Designing a nanobody against PsbQ

The target is PsbQ, a cyanobacterial protein associated with photosystem II. The site is largely helical, with some loop residues, and mixes nonpolar, polar and charged side chains.

Target sequence: MLRVPGVVADLTTSLTVEEKVAFRRQSIRVMKEQFELATVAAKAQDYAIARDNFFVPGRRIWFMFGGTIKRQSPTLYEPLQSRLNRINTSLGQSRPQQNALMSDLQEVNRLMQQAVTTSDANL

Starting nanobody: QVQLVESGGGLVQAGGSLRLSCAASGYTSSLFNMGWYRQAPGKERELVAGISIIVGFTYYADSVKGRFTISRDNAKNTVYLQMNSLKPEDTAVYYCAAQGLRSVTFDYWGQGTQVTVSS

Predicted complex (target, then binder):
Amino acid sequence: MLRVPGVVADLTTSLTVEEKVAFRRQSIRVMKEQFELATVAAKAQDYAIARDNFFVPGRRIWFMFGGTIKRQSPTLYEPLQSRLNRINTSLGQSRPQQNALMSDLQEVNRLMQQAVTTSDANL
Amino acid sequence: QVQLVESGGGLVQAGGSLRLSCAASGYTSSLFNMGWYRQAPGKERELVAGISIIVGFTYYADSVKGRFTISRDNAKNTVYLQMNSLKPEDTAVYYCAAQGLRSVTFDYWGQGTQVTVSS
């Protein structure tokens, strides 16, 4: 009988502890880079491009690693979560409020530098 | 939908090399991870190498570390598995698999390509 592949563990279930740490560190650096690109696009009011660079890191990567950031730096987690939620709502609209969006993105960029530093310093 | 097509399999002598290709088509912007699995007769399917497309992170099973390399081309729609220093125990059907942005599992699979390593 030909077995159809269907239910297989995702990439992360195959990783050692060391590989999970490396994956987290790389993921958080990519998140920072993508938010910086979203900020450049949003400043130019290219909201389609801003969405493309925001939603994967702000939803998928944050979903994977936000809890770890909360454990490692609770004082970083709260303002980052709050701003990411506001940006998610704003970019989900057809006409984001430009000044508020830029303020939130700029603060996220500042906090993300700290998130990279925290992630790199921890196991 | 996403379609995956493998190529590059074949018969090779032990110590030889093969390069597998996996071409993705359809809504490929929706892909998060891709990987190569293999299944030898009578054995369970195992993840051999994986790549997180957005993150760029790579994974290798211990049995292939240092011999196999997963990579992605400039177009980002094709993933390769360079297999060097092949051994008879590498003989298997190799499957390309992909995971979408919203999935926790690999939901897209190719039909597989046979790799046979002779002693």

All structures and outcomes here are computed, not measured, and real binding could differ. Residues are numbered sequentially along each chain, without an antibody numbering scheme. Every mutation is in the nanobody, and each mutant is compared with the template, the best design so far.

1. What does N33D do in CDR1? The starting nanobody has no reliable pose, so its Asn33 has no assignable contacts. Prediction: The mutation destabilizes the complex and is dropped. The pose stays uncertain, leaving no contacts to explain why.

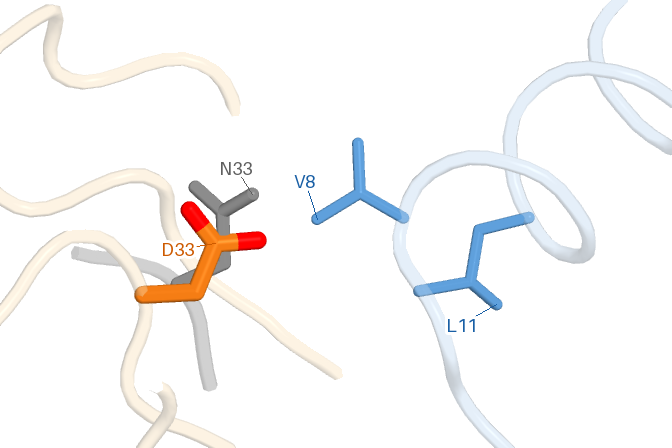
N33D near target Val8 and Leu11, with the old side chain gray, the new one orange and target residues blue. Only one of the repeated predictions is pictured each time, with dashes for its possible hydrogen bonds; some don't hold up in repeat predictions, and the text doesn't count them.

2. How does V55F fare in CDR2? Binder Val55 likewise has no known partners. Prediction: The complex is less stable, and valine stays. The larger side chain yields no dependable pose to interpret.

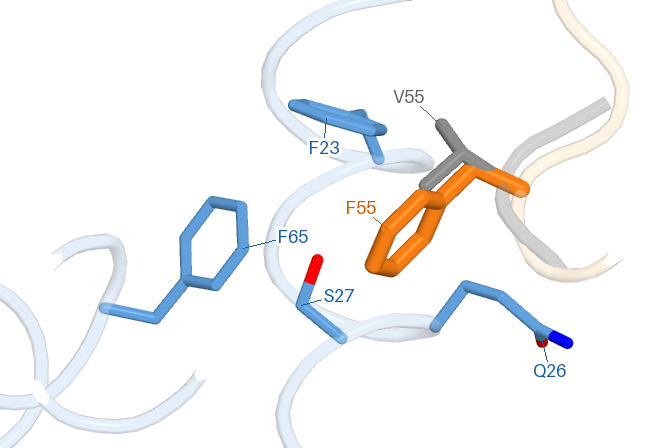
V55F near target Phe23, Gln26, Ser27 and Phe65, with the old binder laid onto the new pose.

3. What follows from F106Y, which adds a hydroxyl in CDR3? The contacts of binder Phe106 are undefined. Prediction: Stability is about the same, and the template stands. The nanobody's placement remains unresolved.

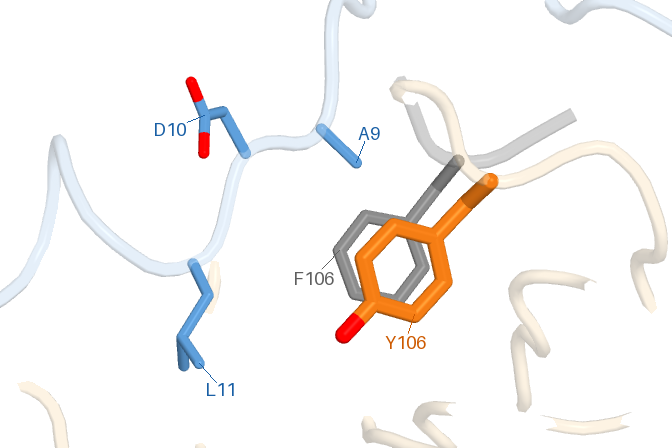
F106Y near target Ala9, Asp10 and Leu11.

4. What happens when F57W enlarges a CDR2 ring? Binder Phe57 cannot be placed reliably against the target. Prediction: Tryptophan destabilizes the complex and is discarded. With neither pose trustworthy, the cause is unclear.

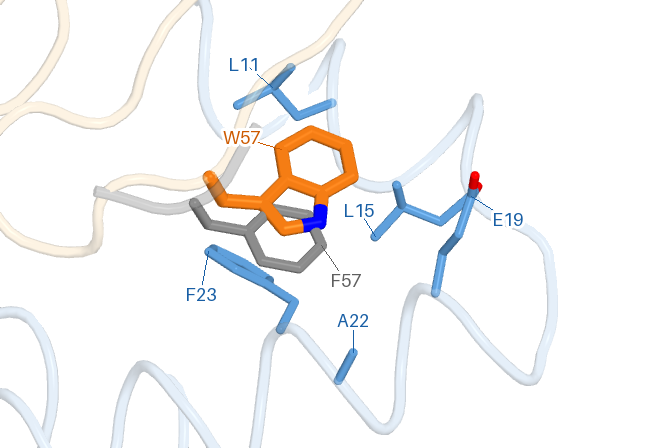
F57W near target Leu11, Leu15, Glu19, Ala22 and Phe23.

5. What does S52F do in CDR2? Binder Ser52 is small and polar, with no established contacts. Prediction: The complex is greatly stabilized, and this mutant becomes the template. A credible pose appears, with Phe52 against target Leu11 and Phe23. The ring probably anchors the nanobody by covering nonpolar surface that serine cannot.

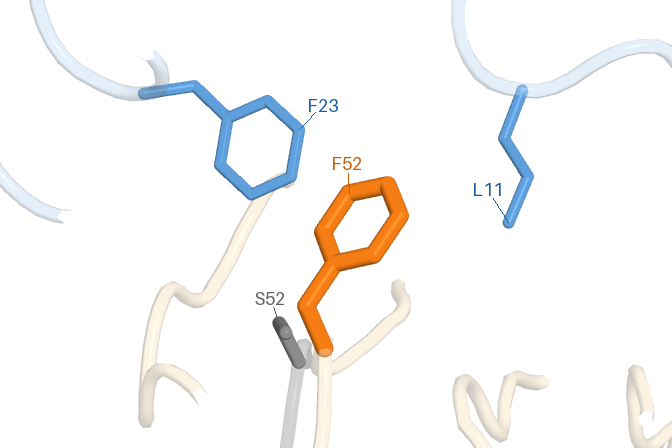
S52F with target Leu11 and Phe23.

6. How does F57L compare? In the template, binder Phe57 lies against target Glu19, Ala22, Phe23 and Gln26. Prediction: Stability falls sharply, so phenylalanine stays. The pose becomes uncertain. Leucine is also hydrophobic, which suggests that this surface needs the breadth of a flat ring.

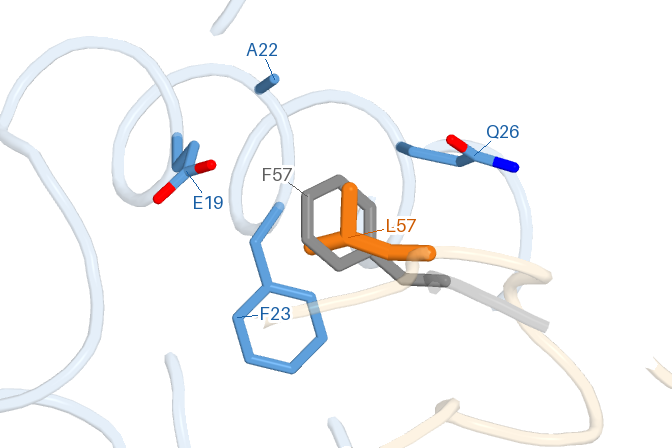
F57L with target Glu19, Ala22, Phe23 and Gln26.

7. What is the effect of F106S? Binder Phe106 has no consistent contact with the target. Prediction: Stability changes little, and the template is unchanged. The nanobody shifts: its Ser106 and Trp109 meet target Val4, its Asn33 meets target Val7, and its Tyr37 hydrogen-bonds to target Asp10. Binder Phe57 leaves target Glu19, and the gains and loss may roughly cancel.

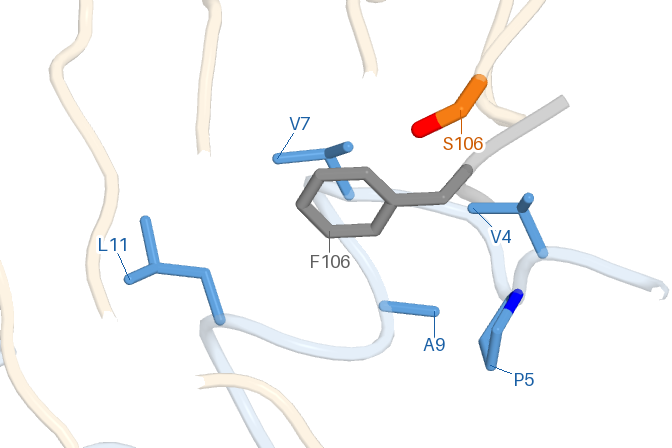
F106S with target Val4, Pro5, Val7, Ala9 and Leu11.

8. What comes of F57G? It removes the binder ring resting on target Glu19, Ala22, Phe23 and Gln26. Prediction: The complex is strongly destabilized, and the mutant is set aside. No reliable pose remains, probably because glycine leaves this surface uncovered and loosens the loop.

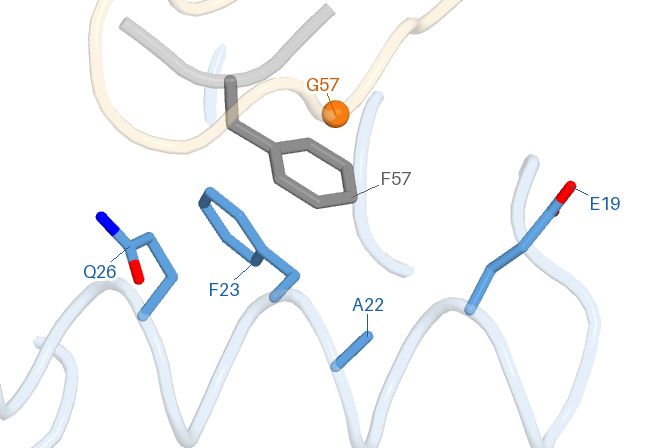
F57G with target Glu19, Ala22, Phe23 and Gln26.

9. And F57Y? It adds a hydroxyl to the same ring, beside target Glu19, Ala22, Phe23 and Gln26. Prediction: The complex loses stability, and Phe57 is retained. Tyrosine still contacts target Ala22, Phe23 and Gln26, and hydrogen-bonds to the backbone of Glu19. The ring seems to preserve the pose, but the bond may not repay the cost of taking a hydroxyl out of water.

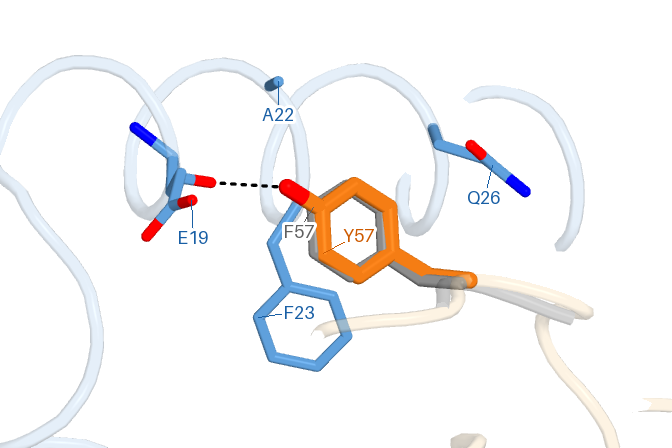
F57Y with target Glu19, Ala22, Phe23 and Gln26.

10. What does F52S+I54D do in CDR2? Binder Phe52 covers target Leu11 and Phe23, while binder Ile54 touches target Pro57. Prediction: The pair heavily destabilizes the complex and is not kept. The pose is no longer dependable. Both mutations put polar groups where nonpolar contacts were, but this mutant cannot separate their effects.

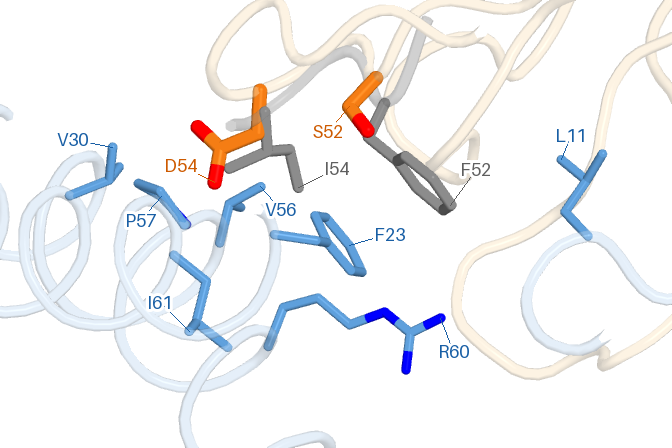
F52S+I54D laid onto the earlier pose, with target Leu11, Phe23, Val30, Val56, Pro57, Arg60 and Ile61.

11. How does Y59H fare in CDR2? Binder Tyr59 rests on target Leu15. Prediction: The complex is about as stable as before, so tyrosine stays. In a shifted pose, histidine touches target Leu11, Ser14 and Leu15 and hydrogen-bonds to Glu19. Binder Leu47 gains target Leu11, while binder Phe57 loses target Gln26. Either ring appears acceptable at position 59.

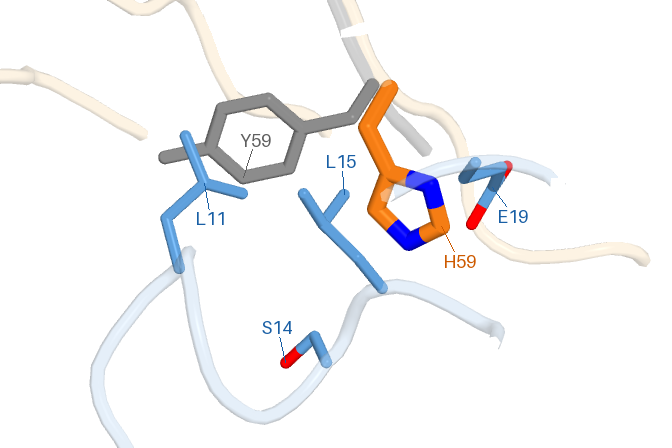
Y59H with target Leu11, Ser14, Leu15 and Glu19.

12. What happens with F57S? A small polar group replaces the binder ring on target Glu19, Ala22, Phe23 and Gln26. Prediction: Stability drops steeply, and the template stands. The nanobody has no convincing placement, presumably because serine covers too little of the helix.

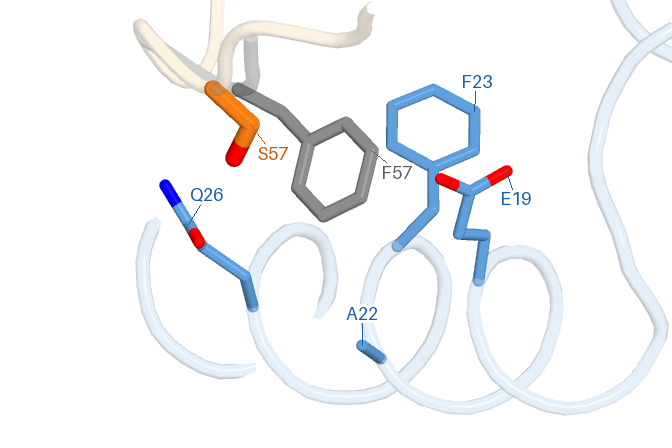
F57S laid onto the earlier pose, with target Glu19, Ala22, Phe23 and Gln26.

13. What follows from N33V+Q99Y? Binder Asn33 in CDR1 and Gln99 in CDR3 each only graze target Leu11. Prediction: Together they stabilize the complex and form the new template. Val33 contacts target Val7 and Val8, and Tyr99 meets target Val8. The pose shifts, bringing framework Tyr37 against target Val7 and into a hydrogen bond with target Asp10, which framework Leu47 also touches. Binder Phe57 loses target Gln26. Better coverage of the target's valines may explain the gain, though neither mutation can be credited alone.

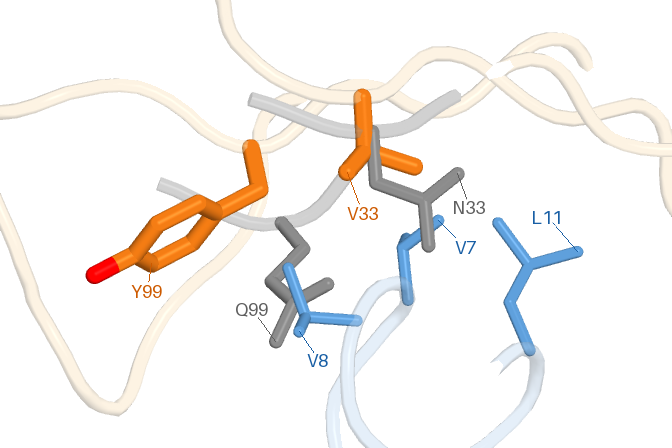
N33V+Q99Y with target Val7, Val8 and Leu11.

14. What does F52S do by itself in this template? Binder Phe52 still lies on target Leu11 and Phe23. Prediction: The complex is far less stable, and phenylalanine stays. The pose becomes unreliable even with Val33 and Tyr99 present, supporting the idea that this ring is an anchor.

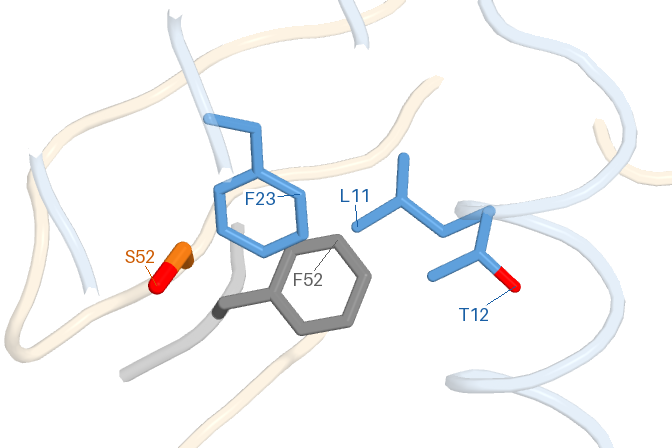
F52S with target Leu11, Thr12 and Phe23.

15. How does V33M compare? Binder Val33 sits against target Val7 and Val8. Prediction: Methionine destabilizes the complex and is dropped. It touches target Val7 and Leu11 but not Val8. Binder Phe57 loses target Leu15, and binder Asp107 loses both its contact with target Gly6 and its hydrogen bond to the backbone of target Val7. The longer side chain probably disturbs the surrounding fit.

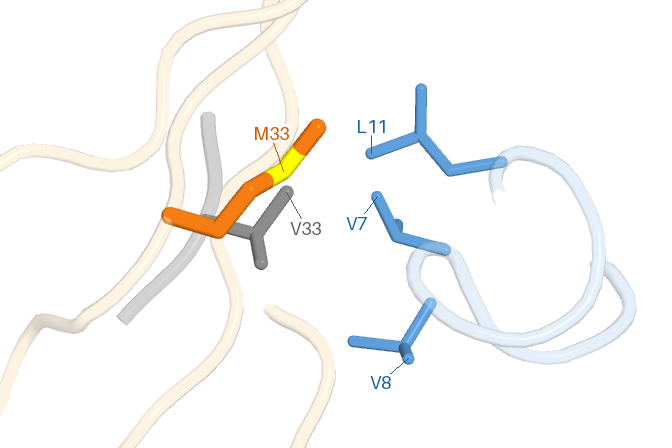
V33M with target Val7, Val8 and Leu11.

16. What is the effect of putting a charge in CDR3 with Y99E? Binder Tyr99 contacts target Val8. Prediction: The complex gains stability, and the mutant becomes the template. Glu99 forms a salt bridge with target Arg60, while binder Phe32 and Phe52 now reach target Val8. The nanobody apparently gains a charge pair while other rings cover the valine.

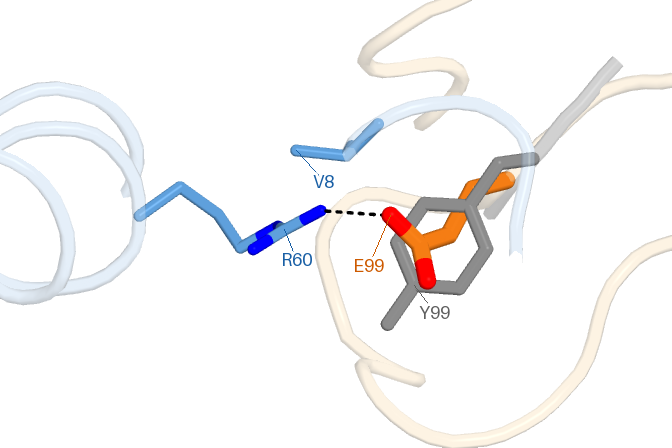
Y99E with target Val8 and Arg60.

17. What does F57V do? Binder Phe57 now spans target Leu15, Glu19, Ala22 and Phe23. Prediction: A large loss of stability follows, so Phe57 remains. Valine reaches only target Phe23. Binder Val55 also loses target Ile61, and framework Lys65 loses its salt bridge with target Glu19. The ring seems to support neighboring contacts as well as its own.

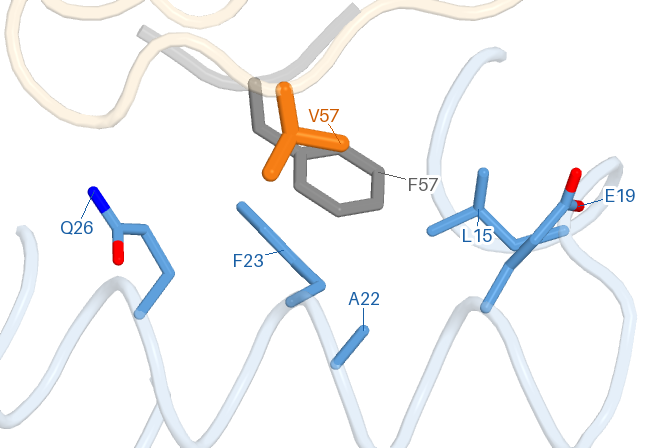
F57V with target Leu15, Glu19, Ala22, Phe23 and Gln26.

18. What happens when E99D shortens the acidic side chain? Binder Glu99 pairs with target Arg60. Prediction: The complex is destabilized, and glutamate stays. Aspartate instead lies against target Gly6, Val7 and Val8, hydrogen-bonding to the backbone of both valines. It is probably too short to reach Arg60, and these bonds do not appear to compensate.

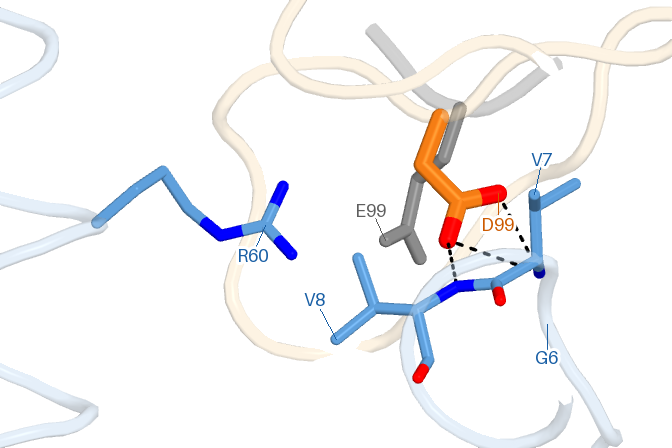
E99D with target Gly6, Val7, Val8 and Arg60.

The best design overall is mutant 16, which differs from the start by N33V+S52F+Q99E. It has a confidently modelled interface and is predicted to form a far more stable complex.

Final nanobody: QVQLVESGGGLVQAGGSLRLSCAASGYTSSLFVMGWYRQAPGKERELVAGIFIIVGFTYYADSVKGRFTISRDNAKNTVYLQMNSLKPEDTAVYYCAAEGLRSVTFDYWGQGTQVTVSS

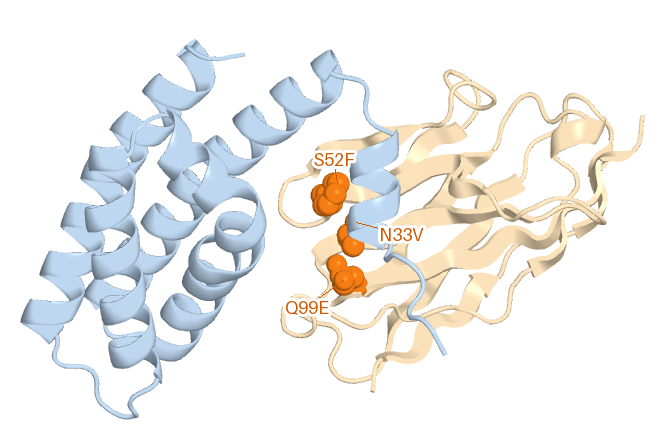
The final complex, with the target pale blue, the binder pale orange and side chains that differ from the start as orange spheres.

Against PsbQ, the predictions favor phenylalanine at two CDR2 positions. Binder Phe52 covers target Val8, Leu11 and Phe23, and binder Phe57 spans target Leu15, Glu19, Ala22 and Phe23. They also favor a compact nonpolar residue at binder position 33, against target Val7 and Val8, and a glutamate at 99 that can reach target Arg60.

Around this core, the model places binder Ile54 and Val55 on the target helices, with polar links from binder Tyr37 to target Asp10, binder Lys65 to target Glu19, and binder Asp107 to the backbone of target Val7. Binder positions 59 and 106 tolerate the substitutions tried.

The predictions argue against serine at 52, small or aliphatic residues at 57, methionine at 33 and aspartate at 99. Even tyrosine at 57 falls short, so an added hydrogen bond is no guarantee of a gain. Aspartate at 33, phenylalanine at 55 and tryptophan at 57 are also disfavored, though only in a nanobody without a reliable pose.